The target was a TNase-like domain-containing protein from Entomomonas, possibly a single domain of it. Its site combined a strand available for backbone pairing with nearby loops bearing aromatic and charged side chains.

Target sequence: MLNIFFCMILSVNNGGSLVANCRPENKYIKQEFNNITLMVADIDAPFNNQLYAEESKQNLTKLCLNKEAEVEVHLYNNQFIFGAVSCENKDVAKFQVASGMAKVSENSKFNDNIDSLLEYEQKAQNQKVGIWKNITPK

Starting minibinder, 71 residues: MNEDDYLYEIFIGNKKLAEFVKQTLEEKGFTVYLDDENILKIYYDPKKHSEEEIEKIISEAINAYFKYYRQ

A model of the two together, with the target as the first chain:
Amino acid sequence: MLNIFFCMILSVNNGGSLVANCRPENKYIKQEFNNITLMVADIDAPFNNQLYAEESKQNLTKLCLNKEAEVEVHLYNNQFIFGAVSCENKDVAKFQVASGMAKVSENSKFNDNIDSLLEYEQKAQNQKVGIWKNITPK
Amino acid sequence: MNEDDYLYEIFIGNKKLAEFVKQTLEEKGFTVYLDDENILKIYYDPKKHSEEEIEKIISEAINAYFKYYRQ
Repeated sequence: MLNIFFCMILSVNNGGSLVANCRPENKYIKQEFNNITLMVADIDAPFNNQLYAEESKQNLTKLCLNKEAEVEVHLYNNQFIFGAVSCENKDVAKFQVASGMAKVSENSKFNDNIDSLLEYEQKAQNQKVGIWKNITPK
Repeated sequence: MNEDDYLYEIFIGNKKLAEFVKQTLEEKGFTVYLDDENILKIYYDPKKHSEEEIEKIISEAINAYFKYYRQ
């Protein structure tokens, strides 16, 4: 059974991490979060001083900032929520991977359809977009 | 369970995974409960264990589950 949270996006930390106020869709669940870190499942985005970190962040910012996101929650504790995130009815993992702003995570465990995301990654690699612009095969 | 124990809580949205993590922690000697909302509740003596240790065990159990036991 899916556990869905609705999250108002307050800020974007990097291309795979946001800050949000979240509430459960299920009204019988009383857990709510304020200023919680929301981590996007299935992707690794560049961050801090890594090349393309700011571009990845700004790409996610345009999609999600000040929007209500829908989150299929995989894990949470008192410090973070981790799940599949949609903003503007767009899957964030797909959006970031297809634009070359994130890679598919080696640790993706909760996505039964990861092959679709890998296909978008391969396409971004072939088109040399985003983080793939200057990658030389080794 | 000791009245001076600390409580670590984590939601795990996959029931079989949550049960596997619970069993893993119980095998390591922790008192663990899994409620109807899939919140895993781990009681521990802060003089013997830390939150970081518990988080590492959970992470390793999740990795093991998907590597060896996913159906």

All structures and binding effects described here were computed, not measured.

At the start, the binder's first strand lay along target His74 to Asn77, while its helices reached target Lys109 and Phe110. Each variant was made from, and compared with, the best binder so far, called the working design. Edited residues always belonged to the binder.

## Variant 1

Two loop edits took glycine 13 to serine and asparagine 14 to lysine. Gly13 had shared a backbone hydrogen bond with target His74, while Asn14 had no lasting contact. The change seemed to help predicted binding, and both edits were kept.

Ser13 retained that bond, added another to the His74 backbone and rested against that residue. Lys14 met target Phe110, although binder Arg70 lost its salt bridge to target Asp112. Either edit may have anchored the loop better.

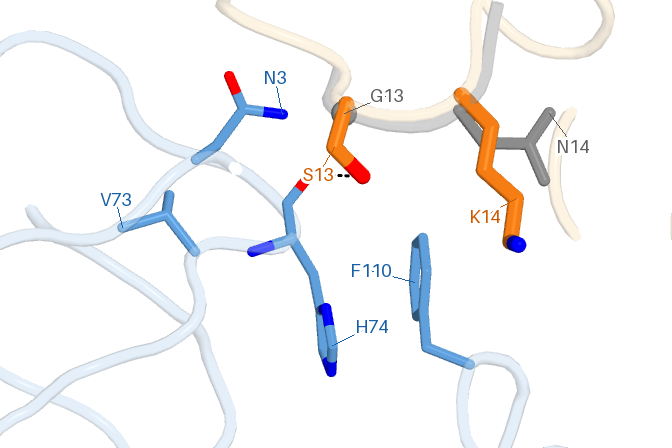
Glycine 13 to serine and asparagine 14 to lysine (old side chains gray, new orange), with target His74 and Phe110 in blue. Here and below, any dashes link polar atoms that lie close in one sampled model; some don't hold up in repeat predictions, and the text doesn't count them.

## Variant 2

This variant changed phenylalanine 11 to arginine and glutamate 51 to leucine. On the first strand, Phe11 had contacted target Asn3 and Val73 through Tyr76, pairing backbones with Tyr76. Glu51, on the second helix, had grazed target Gln79. The thing to know is that the edits greatly weakened the predicted interaction, and they were dropped.

No reliable pose emerged. A flexible, charged arginine probably replaced the ring's broad packing poorly.

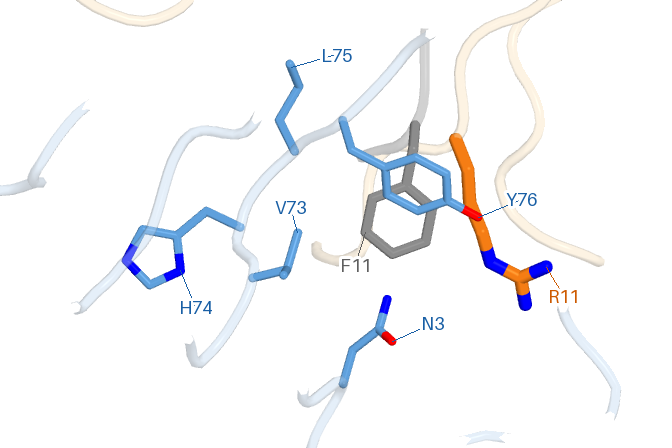
Phenylalanine 11 to arginine, with target Asn3 and Val73 through Tyr76.

## Variant 3

The edits were serine 13 to glycine and, on the first helix, leucine 17 to phenylalanine. Ser13 had bonded to target His74, and Leu17 had leaned on target Phe110. The modelled interface afterward was plausibly far less stable, so neither edit stayed.

The binder could not be confidently placed. Glycine had been workable at the start, so crowding by Phe17 may have compounded a looser loop.

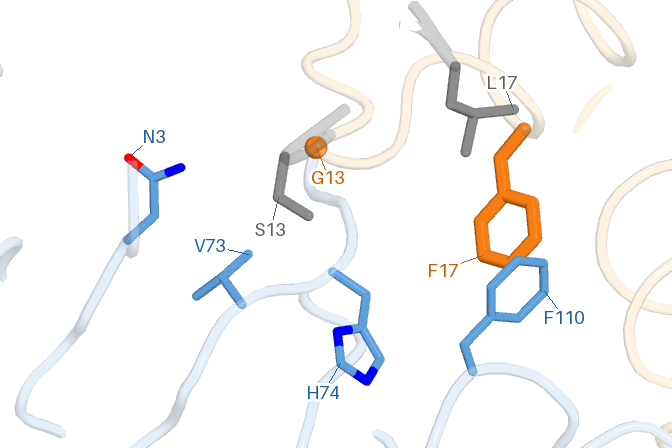
Serine 13 to glycine and leucine 17 to phenylalanine, with target His74 and Phe110.

## Variant 4

Phenylalanine 11 to tyrosine came with asparagine 63 to aspartate and phenylalanine 66 to aspartate. Phe11 had covered the target strand, while Asn63 on the second helix and Phe66 just beyond it had touched target Lys109. Predicted affinity after these edits improved, and all three were carried forward.

Tyr11 preserved the ring's contacts. Asp63 made a backbone hydrogen bond to target Lys109, and Asp66 formed a salt bridge with it. Negative charge near that lysine was a likely benefit, though no edit was isolated.

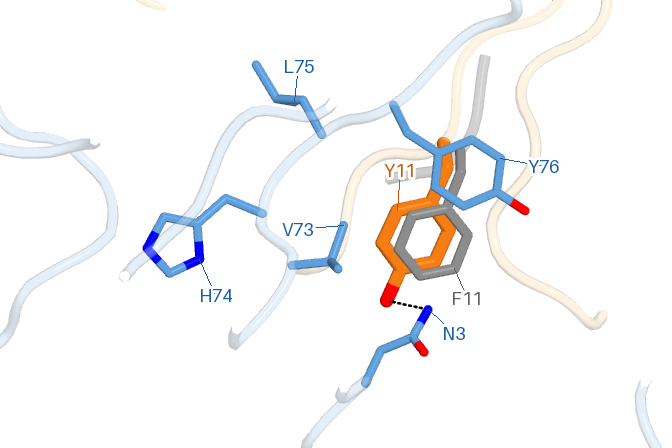
Phenylalanine 11 to tyrosine, with target Asn3 and Val73 through Tyr76.

## Variant 5

Isoleucine 10 to glutamine was paired with aspartate 66 to phenylalanine. Ile10, on the first strand, had rested against target Asn77, and Asp66 had paired with target Lys109. The change seemed to hurt predicted binding badly and was discarded.

No dependable pose remained. Losing the charge pair may have mattered, but the two effects could not be separated.

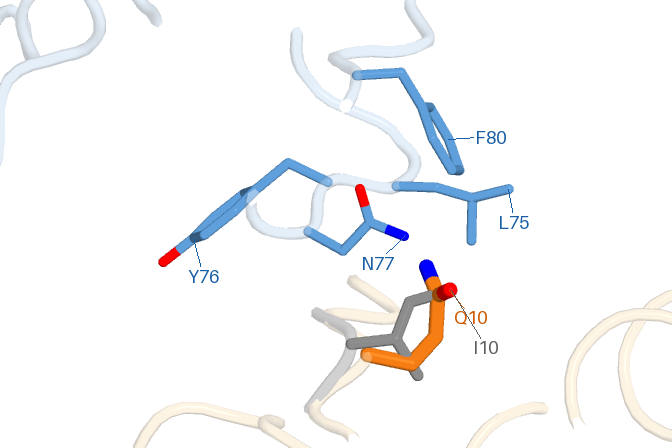
Isoleucine 10 to glutamine, overlaid near target Leu75, Tyr76, Asn77 and Phe80.

## Variant 6

This variant combined isoleucine 39 to leucine, glutamate 55 to isoleucine and aspartate 66 to phenylalanine. Ile39 (third strand) had brushed target Tyr76, Glu55 (second helix) had skimmed target Asn77 and Gln79, and Asp66 had engaged target Lys109. Together the edits sharply weakened the computed interaction, and none was kept.

Leu39 stayed marginal, Ile55 found no steady partner, and Phe66 touched the lysine without a salt bridge. Binder Ile10 and Ile62 also lost their packing against target Asn77 and Leu75, suggesting a wider loosening.

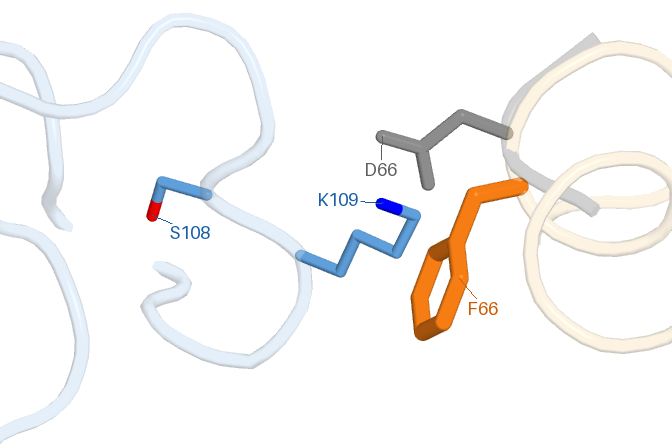
Aspartate 66 to phenylalanine, with target Ser108 and Lys109.

## Variant 7

Serine 50 to threonine joined isoleucine 10 to glutamine and aspartate 66 to phenylalanine. Ser50, in a loop, had no regular partner, whereas Ile10 and Asp66 had met target Asn77 and Lys109. The predicted interface was plausibly much less stable, and the working design stood.

As in variant 5, placement was uncertain. Threonine apparently did not offset the other two edits.

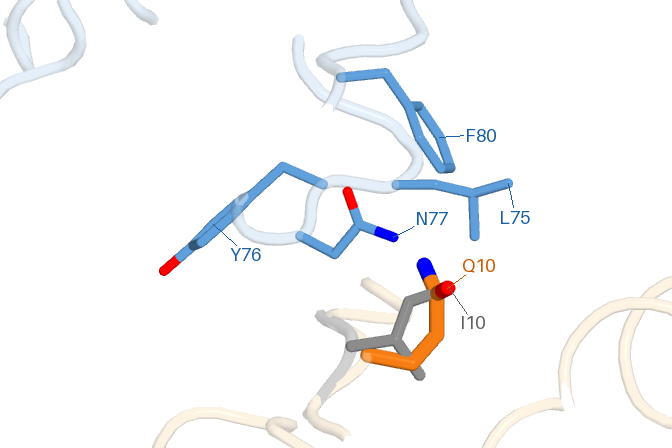
Isoleucine 10 to glutamine, superimposed beside target Leu75 through Asn77 and Phe80.

## Variant 8

The edits were tyrosine 11 to phenylalanine, serine 13 to alanine and aspartate 66 to phenylalanine. Tyr11 and Ser13 had held the target strand, and Asp66 target Lys109. Expected affinity afterward was greatly reduced, and the edits were set aside.

Phe11 no longer touched target His74, Ala13 lacked serine's extra hydrogen bond, and Phe66 offered only packing against target Lys109 and Phe110. Binder Lys14 also left Phe110. These losses presumably outweighed new bonds from binder Arg70 to target Lys109 and Asp112.

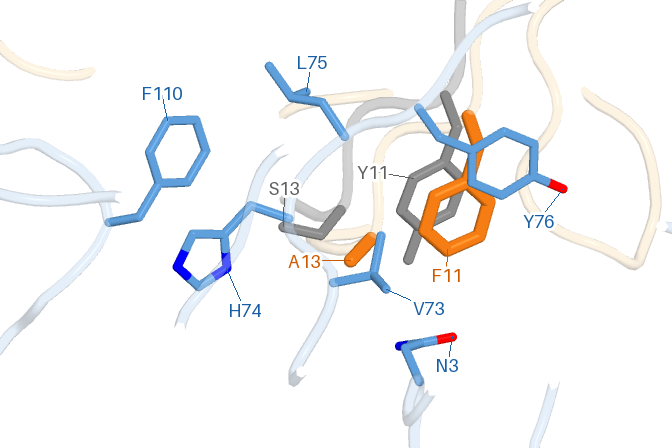
Tyrosine 11 to phenylalanine and serine 13 to alanine, with target Val73 through Tyr76 and Phe110.

## Variant 9

Isoleucine 10 to tyrosine accompanied arginine 70 to valine. Ile10 had lain against target Asn77, and Arg70, near the binder's end, had just reached target Ser108. The change seemed to hurt modelled binding severely and was not adopted.

The binder took a different pose, with neither new residue in steady contact. Tyrosine may have been too bulky for position 10.

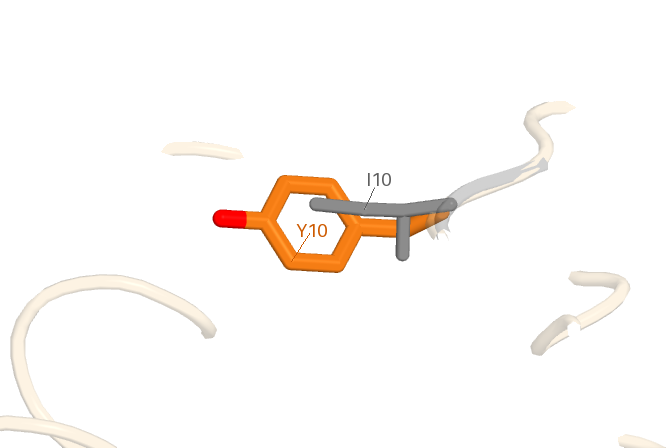
Isoleucine 10 to tyrosine, with the binders superimposed and no target residues drawn.

## Variant 10

This variant took tyrosine 11 to asparagine and aspartate 63 to threonine. Tyr11 had spanned the target strand, and the Asp63 backbone had bonded to target Lys109. The main point was that the pair weakened the predicted interaction, so it was dropped.

In a different pose, Asn11 had no lasting contact and Thr63 hydrogen-bonded to target Asn107. Asparagine was probably too small and polar to stand in for the ring.

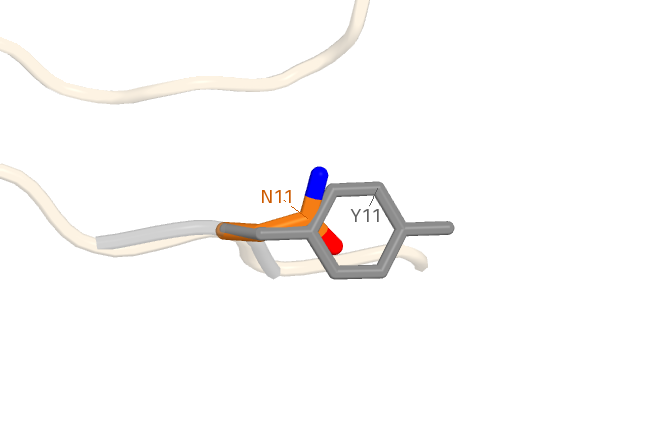
Tyrosine 11 to asparagine, with the binders overlaid and no target residues drawn.

## Variant 11

Leucine 17 to isoleucine came with serine 59 to methionine. Leu17 had touched target Phe110, while Ser59, on the second helix, had no consistent partner. The modelled interface afterward was plausibly more stable, and both edits entered the working design.

Ile17 stayed against target Phe110, now joined by binder Ile12, and Met59 reached target Phe80. Better nonpolar coverage of both rings was the likely gain.

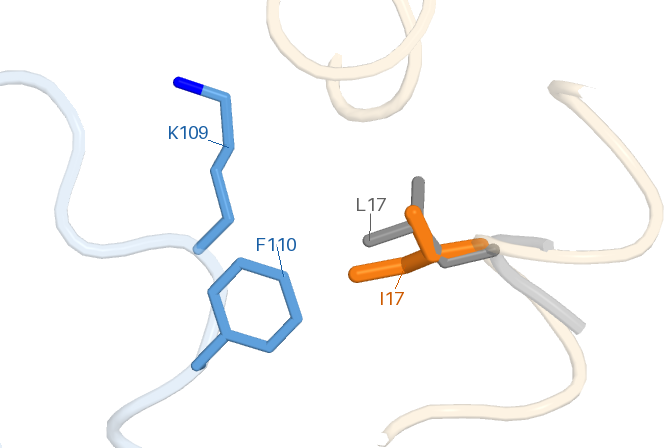
Leucine 17 to isoleucine, with target Lys109 and Phe110.

## Variant 12

The edits were tyrosine 11 to arginine, lysine 14 to glycine and isoleucine 39 to leucine. Tyr11 had covered the target strand, and Ile39 had grazed target Tyr76. Lys14 had touched target Phe110 and, by now, formed a salt bridge with target Asp112. Computed affinity was heavily reduced, and nothing was retained.

No trustworthy pose was found, perhaps because the strand and loop lost their anchors together.

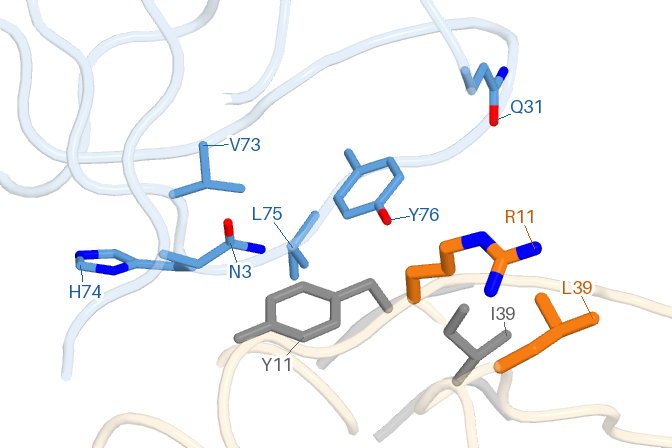
Tyrosine 11 to arginine and isoleucine 39 to leucine, with target Asn3, Gln31 and Val73 through Tyr76.

## Variant 13

Glutamate 55 to isoleucine was combined with aspartate 66 to phenylalanine. Glu55 had brushed target Asn77 and Gln79, and Asp66 at this stage had simply rested against target Lys109. The change seemed to hurt predicted binding greatly and was discarded.

Ile55 met target Phe80 and Phe66 stayed against the lysine, but binder Met59 lost Phe80 and binder Ile12 lost target Phe110. The new side chains may have displaced useful packing.

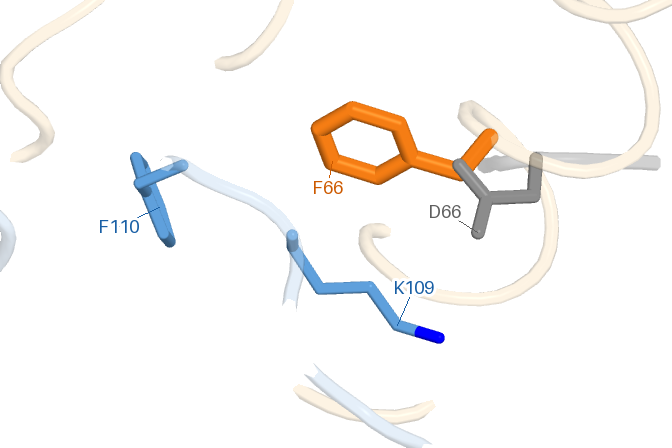
Aspartate 66 to phenylalanine, with target Lys109 and Phe110.

## Variant 14

This variant changed tyrosine 11 to tryptophan, methionine 59 to isoleucine and aspartate 63 to alanine. The old residues had respectively covered the target strand, touched target Phe80 and formed a salt bridge with target Lys109. The upshot was a weaker predicted interaction, and the working design stood.

Trp11 kept tyrosine's contacts, but Ile59 lost target Phe80 and binder Ile10 left target Asn77. Ala63 touched target Asn107 and bonded to the lysine only through its backbone. Lost reach and charge seemed likelier causes than the larger ring.

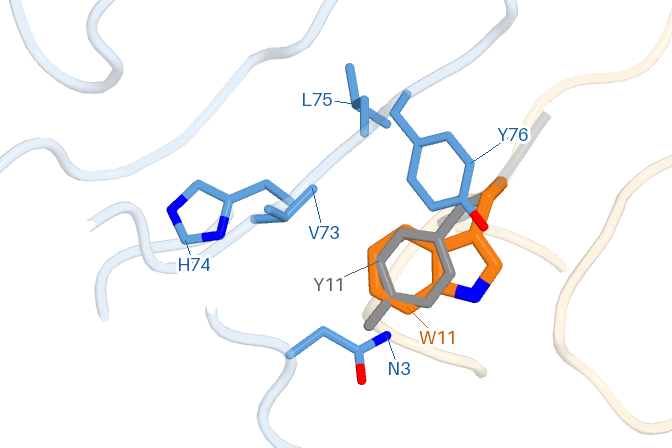
Tyrosine 11 to tryptophan, with target Asn3 and Val73 through Tyr76.

## Variant 15

The edits were leucine 7 to valine, isoleucine 10 to glutamine and glutamate 55 to isoleucine. Leu7, on the first strand, had no steady contact, Ile10 had met target Asn77, and Glu55 had skimmed target Asn77 and Gln79. The computed interface was plausibly more stable, and all three were kept.

Gln10 hydrogen-bonded to target Asn77 and the Tyr76 backbone, Ile55 settled against target Gln79, and Val7 remained uninvolved. Binder Tyr8 gained contacts with target Asn77 and Asn78. Glutamine probably suited this polar patch. Earlier variants carrying Gln10 or Ile55 had all included Phe66, pointing to it as a possible cause of their losses, although the backgrounds differed.

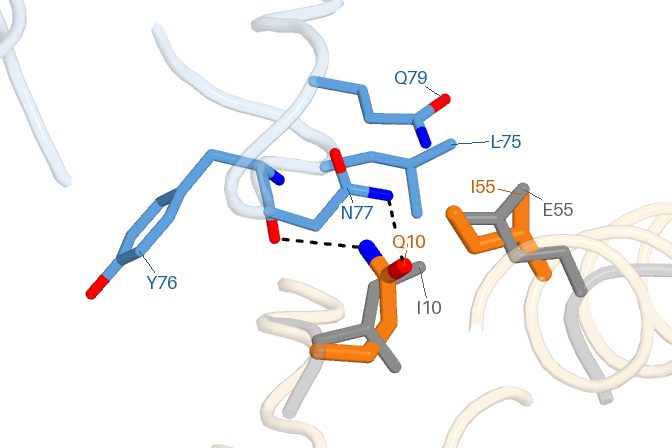
Isoleucine 10 to glutamine and glutamate 55 to isoleucine, with target Tyr76, Asn77 and Gln79.

## Variant 16

Glutamine 10 to leucine accompanied tyrosine 11 to histidine. Gln10 had bonded to target Tyr76 and Asn77, and Tyr11 had contacted target Asn3 and Val73 through Tyr76. Predicted affinity afterward was much reduced, and neither edit stayed.

Leu10 touched target Leu75, Asn77 and Phe80 without hydrogen bonds, while His11 held only target Tyr76. Binder Tyr8 lost both target asparagines. New contacts from binder Glu9 and Asp66 apparently could not compensate.

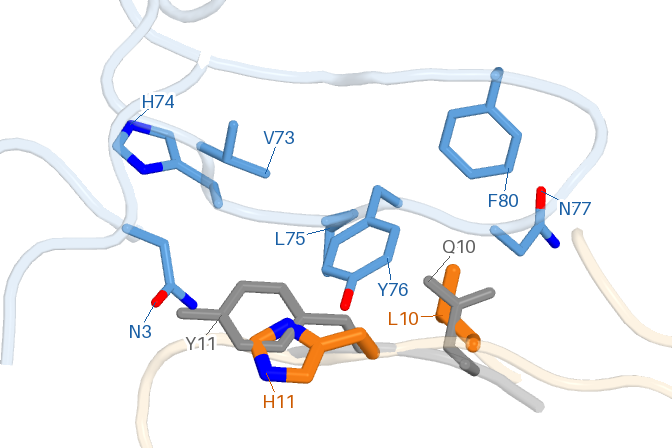
Glutamine 10 to leucine and tyrosine 11 to histidine, with target Val73 through Asn77 and Phe80.

## Variant 17

This variant took isoleucine 12 to tyrosine, isoleucine 62 to methionine and tyrosine 65 to tryptophan. Ile12 (first strand) had contacted target Leu75 and Phe110, Ile62 (second helix) had shared that leucine, and the backbone of loop residue Tyr65 had bonded to target Lys109. The change seemed to hurt modelled binding badly and was dropped.

The binder's position became uncertain. Larger or longer side chains may have overfilled a snug nonpolar patch.

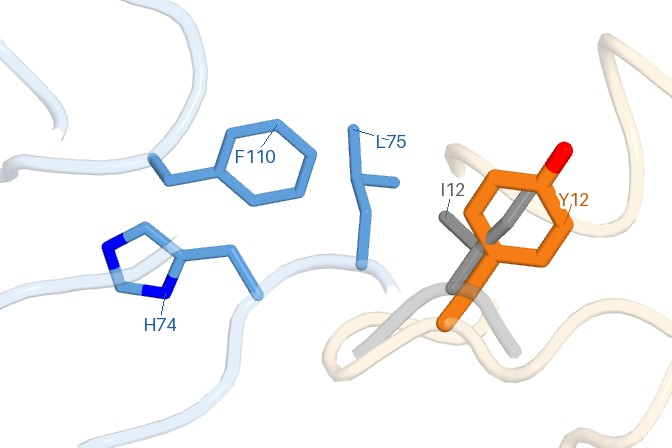
Isoleucine 12 to tyrosine, overlaid near target His74, Leu75 and Phe110.

## Variant 18

Glutamate 9 to threonine came with isoleucine 62 to lysine. Glu9, on the first strand, had lightly touched target Tyr76 and Asn77, and Ile62 had pressed against target Leu75. The thing to know is that the edits greatly weakened the predicted interaction, so neither was kept.

Thr9 remained peripheral, and Lys62 only grazed target Leu75 and Phe82. The pose shifted, adding second-helix contacts but separating binder Tyr8 from target Asn78 and binder Tyr11 from target His74. A charge in the nonpolar patch was the likely problem.

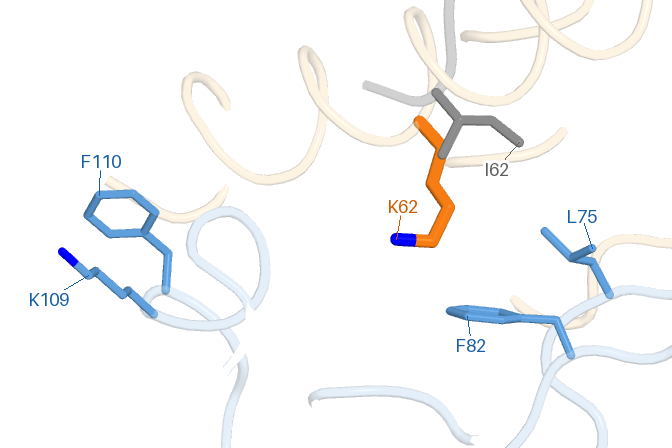
Isoleucine 62 to lysine, with target Leu75, Phe82, Lys109 and Phe110.

## The resulting design

Variant 15 was the best overall, with far better predicted binding than the start. It also carried the edits of variants 1, 4 and 11.

Final sequence: MNEDDYVYEQYISKKKIAEFVKQTLEEKGFTVYLDDENILKIYYDPKKHSEEEIIKIIMEAIDAYDKYYRQ

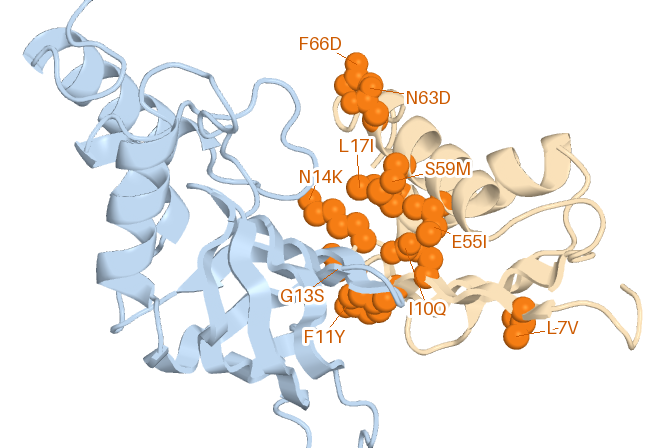
The final complex, with the target pale blue, the binder pale orange and side chains that differ from the start as orange spheres.

Because edits always came in groups, individual preferences remained inferences. The predictions favored backbone pairing with target His74 and Tyr76, supported on the binder by a broad ring such as Tyr11, a small hydrogen-bonding Ser13, and Tyr8 and Gln10 as polar partners for target Asn77. They favored aliphatic Ile12, Ile17 and Ile62 around target Leu75 and Phe110, with a long Met59 reaching target Phe80. Complementary charge also appeared useful: binder Lys14 faced target Asp112, and aspartates at 63 and 66 formed salt bridges with target Lys109 in some models, though not the final one.

On the binder, the predictions argued against arginine or smaller polar residues at 11, bulky rings at 10, 12 or 17, lysine at 62, and a return to phenylalanine at 66.